Designing a nanobody against GpW

A histidine, the only one in the target's sequence, sits on a strand of the GpW protein from Alphaproteobacteria, offering a ring to pack against and nitrogens for hydrogen bonding. Nearby lie helices bearing both leucines and charged side chains. The binder designed against this surface is a nanobody of 124 residues.

Target sequence: MAIPATELETLRDELVRSRAQGLRVVMYEGHRTEYATDAEMAAAIADLDRRIAAAGSARPRTIAFTSSKGL

Starting nanobody: QVQLQESGGGLVQAGGSLKLSCTASGLTVDDHGMGWFRQIARKKREFVASIVGIAGNTNYLDSVKGRFIISRDDAKNTLYLQMNSLKPEDTAVYYCAASILPFPLRSPDNADYWGQGTQVTVSS

Folding the sequences together gives this model.
Amino acid sequence: MAIPATELETLRDELVRSRAQGLRVVMYEGHRTEYATDAEMAAAIADLDRRIAAAGSARPRTIAFTSSKGL
Amino acid sequence: QVQLQESGGGLVQAGGSLKLSCTASGLTVDDHGMGWFRQIARKKREFVASIVGIAGNTNYLDSVKGRFIISRDDAKNTLYLQMNSLKPEDTAVYYCAASILPFPLRSPDNADYWGQGTQVTVSS
């Protein structure tokens, strides 16, 4: 079954936070994923970004053209 | 209902080759961390190879690098393990596995779904 876009965003954010702390481990929903290199973590983040874009979930980016940002 | 079904196991002479298949239903193989594990006798299941991500990034157990090739066919929703230059120490039950997450699947503790296993026996 497909992973919801909001869950993909949460996963991506957890990787980014862990990487920023110099860690190579992410814990999520009972899974402990350990990355051998920073490059492997970066590839995982890039993959999540591609999935988020494909799902049509928008995270604010410089390329958002029309916006109901009347938040 | 997620199901993973392995095939392609058998008896092969040392130095030979074998290709395992794992057909998935109830999940899409490029949405999940996918991998092959093996169980030798009564030991814990050992990581063999994983594939993850839209780009198909792979990882291998050091002792199988250069001999085994994991791949997937997204159109057939099928995972493969091409095993070359087989050695008697490769004798094991081989399992297809999947994680619910799109992360590298390198630990059996992170596998949420398992196939029934296929026996590979390499004679010396």
């Amino acid at each position: 079954m497909a992973i919801p876009a909001t869950e993909l965003e949460t996963l991506r954010d957890e990787l980014v936070r862990s990487r920023a702390q110099g860690l190579r481990v992410v814990m999520y929903e009972g899974h402990r994923t350990e990355y051998a290199t920073d490059a492997e973590m970066a590839a995982a983040i890039a993959d999540l970004d591609r999935r988020i874009a494909a799902a049509g979930s928008a995270r604010p980016r410089t390329i958002a053209f029309t916006s109901s940002k009347g938040l | 209902q997620v199901q993973l079904q392995e095939s392609g196991g058998g008896l092969v002479q040392a130095g030979g080759s074998l290709k395992l298949s794992c057909t998935a239903s109830g999940l899409t193989v490029d949405d999940h961390g996918m991998g092959w594990f093996r169980q030798i006798a009564r030991k814990k299941r050992e990581f063999v190879a994983s594939i993850v991500g839209i780009a198909g990034n792979t990882n291998y157990l050091d002792s199988v690098k250069g001999r085994f090739i994991i791949s997937r066919d997204d159109a057939k929703n099928t995972l493969y393990l091409q095993m070359n230059s087989l050695k008697p120490e490769d004798t094991a039950v081989y399992y297809c596995a999947a994680s619910i997450l799109p992360f590298p699947l390198r630990s059996p503790d992170n596998a949420d779904y398992w196939g029934q296993g296929t026996q590979v026996t390499v004679s010396s």

All structures and effects described here come from computation, and none has been measured in an experiment. Numbering runs sequentially along each chain, without an antibody scheme.

In the starting model, the nanobody's CDR3 loop lies across that histidine, the target's H31, and its strand neighbours R32 to E34, and reaches the helical leucines L11, L15 and L48. CDR1 and CDR2 meet the target around D47 and R51. Each trial makes one or more substitutions in the nanobody and is compared with the incumbent, the best design so far.

Trial 1. G26S adds a small polar side chain in CDR1, where the glycine only grazes the target's M1. Binding to the target holds about steady in the model, and the incumbent stays. The serine brushes M1 just as lightly, so this position is probably too peripheral for a small addition to matter.

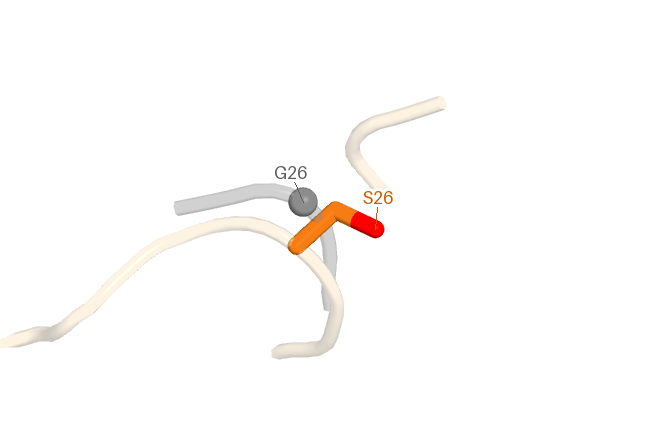
G26S, with no target residue near enough to draw; the close-ups show the old side chain in gray, the new one in orange and target residues in blue. The close-ups each come from a single predicted structure, whose polar contacts are dashed; the text counts only contacts that most of the models share.

Trial 2. N110L replaces a CDR3 asparagine that packs against the target's H31 and hydrogen-bonds with H31 and R32 through backbone atoms. The substitution hurts predicted binding and is dropped. The variant cannot be placed reliably on the target, so its contacts are unknown. Leucine is close to asparagine in size but has no amide, and probably cannot satisfy the exposed backbone of a strand.

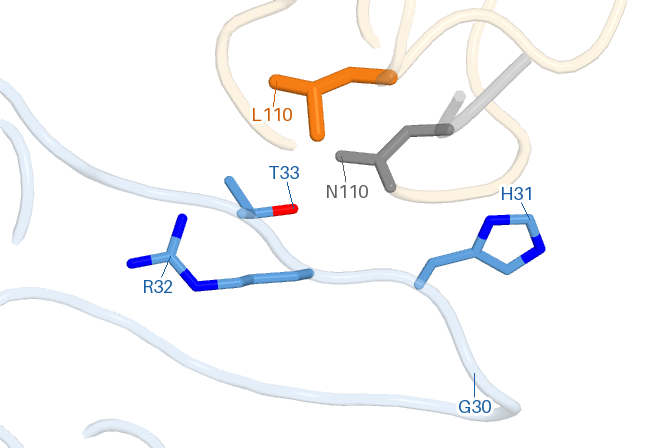
N110L beside the target's G30, H31, R32 and T33.

Trial 3. P102I exchanges a CDR3 proline that rests against the target's I3, L11 and R51. The variant's computed affinity sinks below the incumbent's, and the proline stays. No dependable complex emerges. Isoleucine is amply hydrophobic, so the likelier trouble is shape: proline's compact ring restricts the backbone and may hold the loop in a conformation that fits.

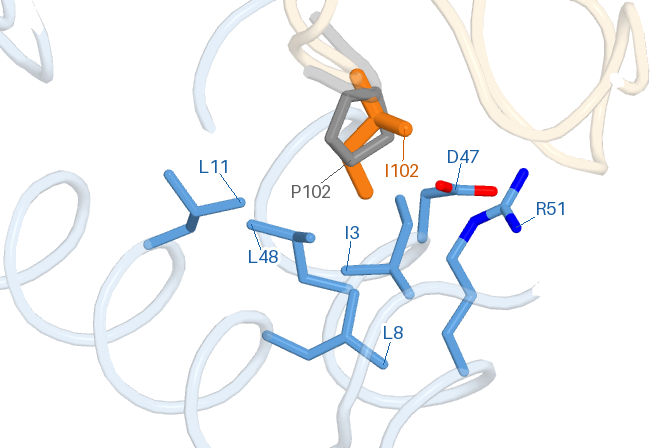
P102I among the target's I3, L8, L11, D47, L48 and R51.

Trial 4. F103L shrinks the CDR3 side chain that packs against the target's L11, L15, T33 and L48. The predicted outcome is a gain in binding, and the variant becomes the incumbent. Leucine keeps L11 and T33, while L15 and L48 drop out of its contacts in this model. The contacts alone do not explain the gain, but a smaller aliphatic group may settle between helix and strand more comfortably than a rigid ring.

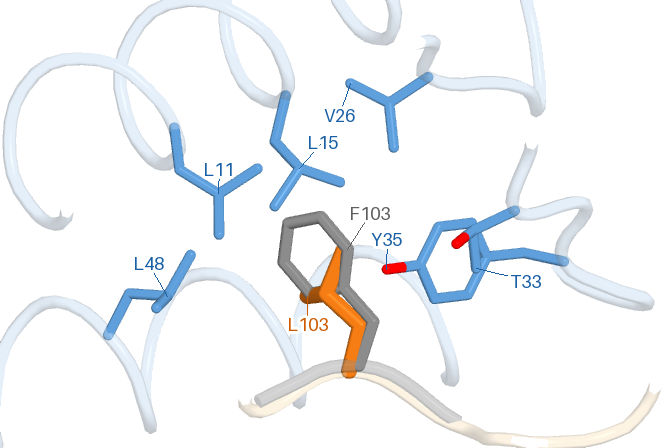
F103L with the target's L11, L15, V26, T33, Y35 and L48.

Trial 5. Two substitutions are made together: L27I in CDR1, where the leucine skims the target's M1, and S99K in CDR3, where the serine skims the target's H31. The modelled result is a steep decline in binding, and neither is kept. The variant has no trustworthy pose. A long, charged lysine may not fit where serine sits, or the branching of isoleucine may disturb CDR1; this trial cannot separate the two.

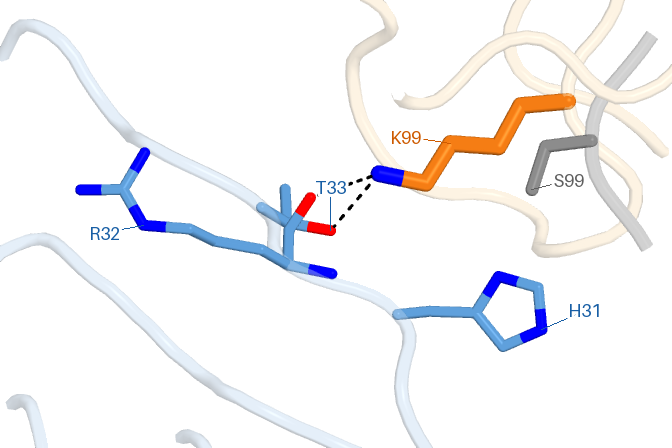
S99K, one of the paired substitutions, near the target's H31, R32 and T33.

Trial 6. S107R lengthens a CDR3 residue that has no lasting contact with the target. Binding rises in the model, and the arginine joins the incumbent. It packs against the target's R32, although this brings two positive charges close together. Arginines can stack their flat guanidinium groups and lay their aliphatic stems side by side, so the added packing may outweigh the repulsion.

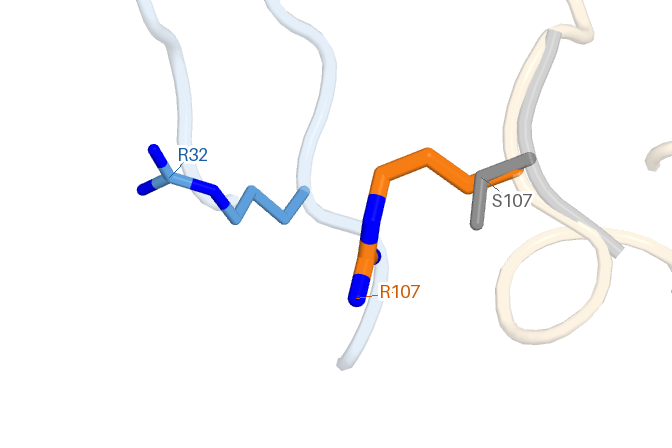
S107R next to the target's R32.

Trial 7. N57R alters a CDR2 residue in faint contact with the target's A43, and P104D replaces the CDR3 proline that packs on the target's Y35. The pair badly hurts predicted binding and is discarded. No reliable pose is found. Aspartate would put a charge against the aromatic ring, not far from the target's acidic E40, and free the loop's backbone. That is a plausible cause, but the bulky new arginine could also be responsible.

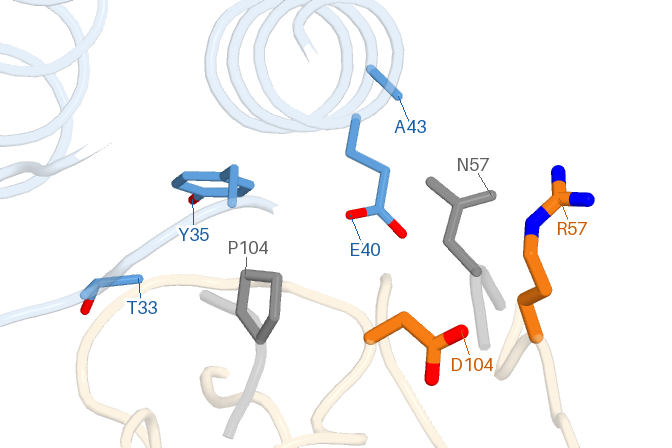
P104D and N57R with the target's T33, Y35, E40 and A43.

Trial 8. I100F enlarges a CDR3 residue that now only brushes the target's M1, I3 and H31, while N110L again removes the asparagine bonded to the target's H31 and R32. The variant's expected affinity falls far below the incumbent's, so both are rejected. Its placement on the target is uncertain. N110L was already unfavorable alone, on an earlier incumbent; the phenylalanine may add crowding, but its own effect is not isolated.

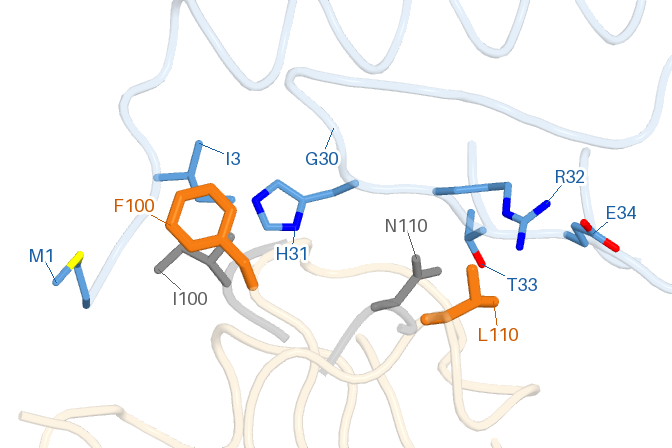
N110L and I100F with the target's M1, I3 and G30 to E34.

Trial 9. Y113T removes an aromatic ring at the end of CDR3 that lightly touches the target's M1. The computed outcome is no real change in binding, and the incumbent stands. Threonine makes no persistent contact with the target, which suggests that the ring's glancing touch contributes little.

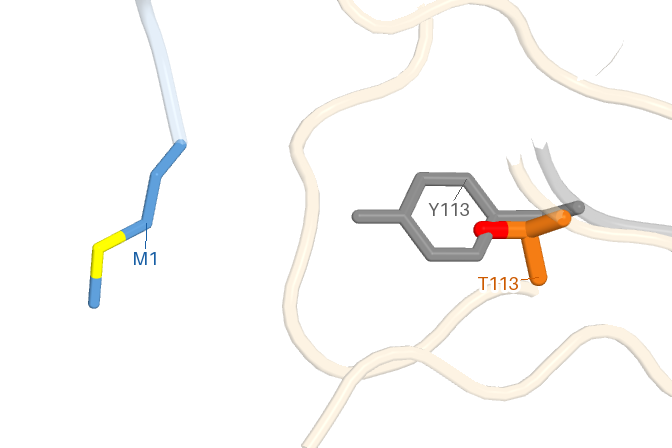
Y113T near the target's M1.

Trial 10. L103F restores the original phenylalanine in place of a leucine that, in the current incumbent, packs on the target's L11, L15 and T33. Predicted binding declines, and leucine is retained. The ring keeps those partners and adds L48. Elsewhere, the nanobody's P102 gains the target's I3 and its R107 bonds to the backbone of the target's R32, but its H32 loses a hydrogen bond to the backbone of M1. The larger residue may shift the whole fit. In agreement with trial 4, touching more of the target need not mean fitting it better.

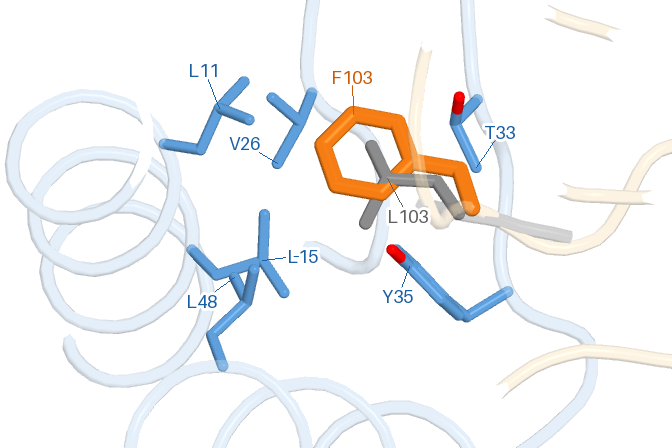
L103F with the target's L11, L15, V26, T33, Y35 and L48.

Trial 11. N59D changes a CDR2 residue that grazes the target's E40, and Y113Q changes the CDR3 tyrosine that grazes the target's M1. Modelled binding rises, and both pass into the incumbent. Neither new side chain holds a contact with the target, but the nanobody's V2 now packs on M1 and its I100 on I3. The benefit may be indirect, through closer seating against the target's N-terminus, and cannot be assigned to either substitution alone.

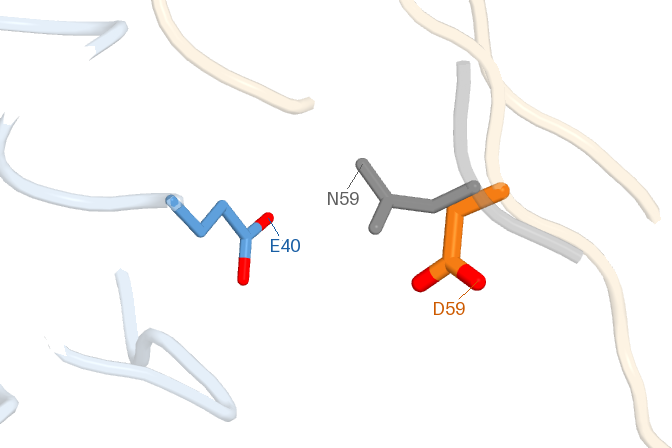
N59D, one of the paired substitutions, near the target's E40.

Trial 12. D31Y replaces a CDR1 aspartate that packs on the target's A2 and forms a salt bridge with the target's R51. The substitution severely hurts predicted binding and is set aside. The model gives no credible arrangement for the complex. Tyrosine removes the negative charge and brings a large ring to the space between A2 and R51, and either change could be costly.

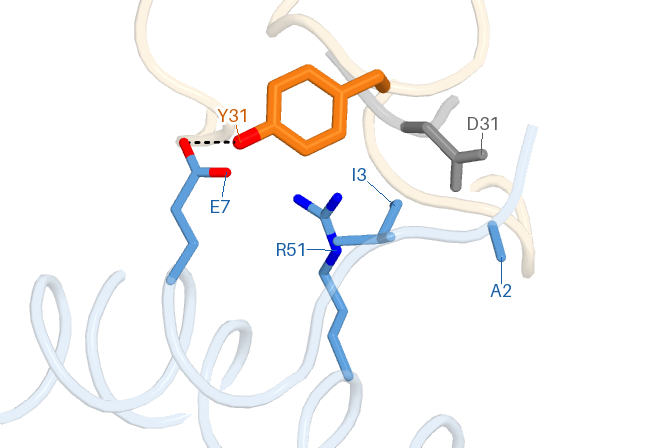
D31Y with the target's A2, I3, E7 and R51.

Trial 13. L101V shortens a CDR3 leucine lying against the target's Y28 and H31. The variant's affinity is predicted to sink below the incumbent's, so the leucine remains. Valine keeps H31 and touches L11 but loses Y28, while the nanobody's P102 picks up the target's I3. Leucine's extra reach to the tyrosine ring seems to be worth more than these replacements.

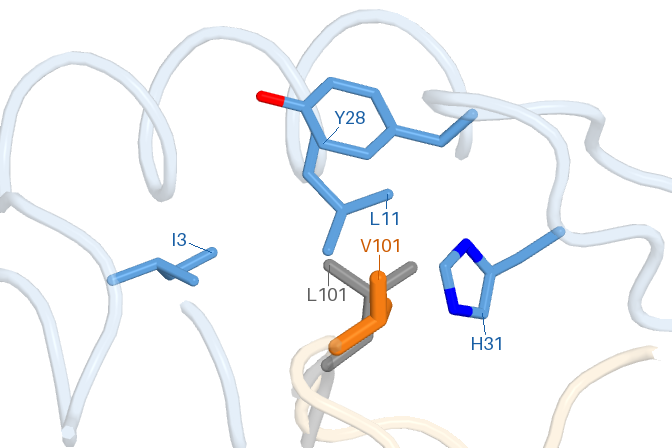
L101V among the target's I3, L11, Y28 and H31.

Trial 14. D31R reverses the charge of the CDR1 aspartate that meets the target's A2 and R51. The predicted outcome is a large loss of binding, and the aspartate stays. No pose can be trusted. Repulsion from R51 is a natural inference, although neutral tyrosine also fares badly here. Both replacements are bulky and neither is acidic, so size and charge remain entangled.

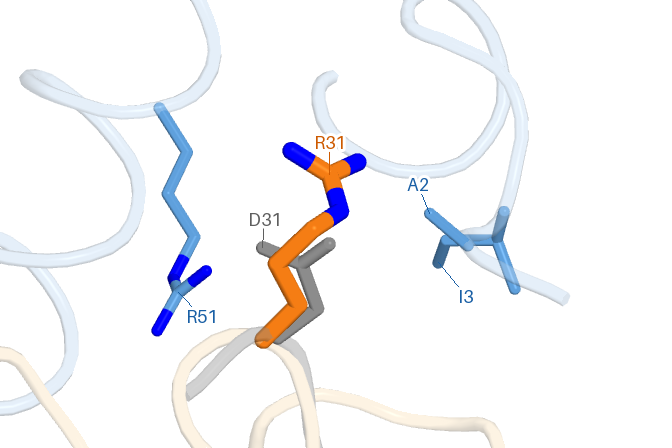
D31R, laid onto the earlier design's pose, with the target's A2, I3 and R51.

Trial 15. G53T gives a side chain to a CDR2 glycine at the fringe of the target's D47 and R51. Computed binding improves, and this design becomes the incumbent. Threonine touches the same residues only lightly. Meanwhile the nanobody's V2 leaves M1, its D31 loses the salt bridge to R51, and its I54 loses a backbone hydrogen bond to D47. The contacts do not account for the gain, though threonine may stiffen CDR2. The result also suggests that the nanobody's D31 matters for more than its salt bridge.

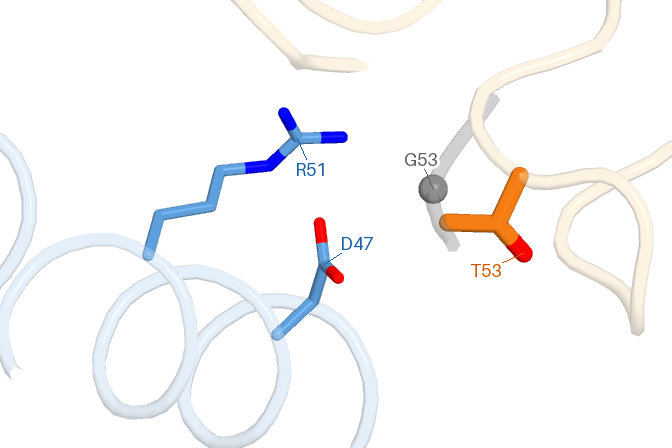
G53T beside the target's D47 and R51.

Trial 16. R106H replaces a CDR3 arginine that hydrogen-bonds to the backbone of the target's E34 and forms a salt bridge with the target's E40. Binding drops sharply in the model, and the arginine is kept. The variant finds no convincing position on the target. Histidine is shorter and mostly uncharged at neutral pH, so it probably cannot sustain both interactions.

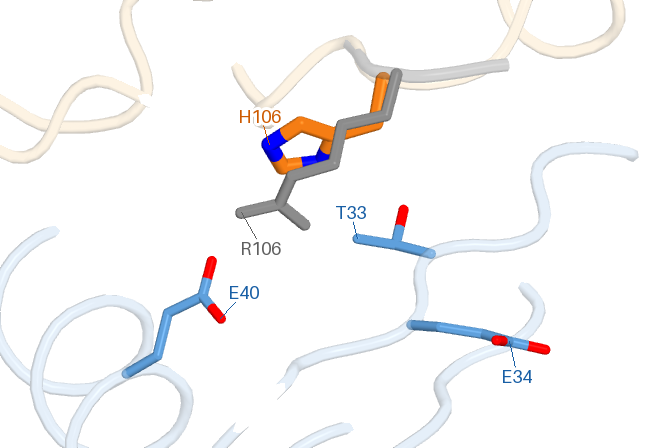
R106H, laid onto the earlier design's pose, with the target's T33, E34 and E40.

The best design overall is the one from trial 15, carrying G53T, N59D, F103L, S107R and Y113Q. It is predicted to bind far better than the starting nanobody, and its interface is modelled with confidence.

Final nanobody: QVQLQESGGGLVQAGGSLKLSCTASGLTVDDHGMGWFRQIARKKREFVASIVTIAGNTDYLDSVKGRFIISRDDAKNTLYLQMNSLKPEDTAVYYCAASILPLPLRRPDNADQWGQGTQVTVSS

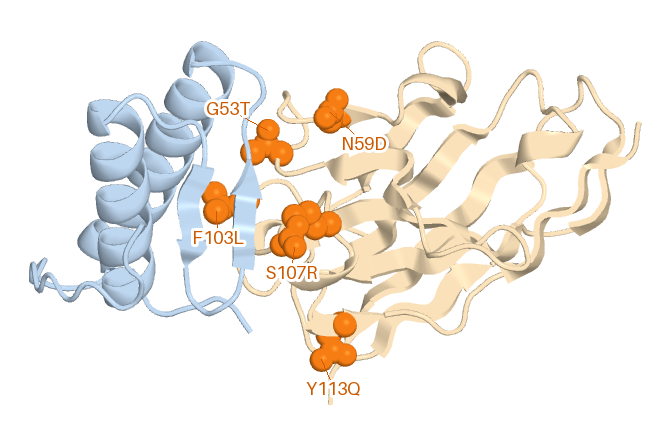
The whole final complex, with the target in pale blue, the nanobody in pale orange and side chains that differ from the start as orange spheres.

The predictions favor a binder whose CDR3 covers the target's hydrophobic patch with well-fitted, medium-sized side chains. Leucine at binder position 101 reaches the target's Y28 and H31, and leucine at 103 suits L11, L15 and T33. Proline is preferred at 102, against L8 and R51, and the proline at 104 rests on Y35, though it is never tested alone.

Along the target's strand, the models favor polar partners: asparagine at binder position 110 for H31 and R32, a long cationic arginine at 106 for the E34 backbone and E40, and arginine at 107 to pack on R32. The binder's D112, which is never varied, also hydrogen-bonds to H31. In CDR1, the small acidic D31 is favored beside the target's A2, with the binder's D30 making a backbone hydrogen bond to R51. Threonine is preferred to glycine at binder position 53, while 26 and 113 appear tolerant.

The changes to avoid, by these predictions, are an aromatic ring at 103, a shorter side chain at 101 or 106, isoleucine in place of proline at 102, a hydrophobic replacement at 110, and a bulky or positive residue at the binder's position 31.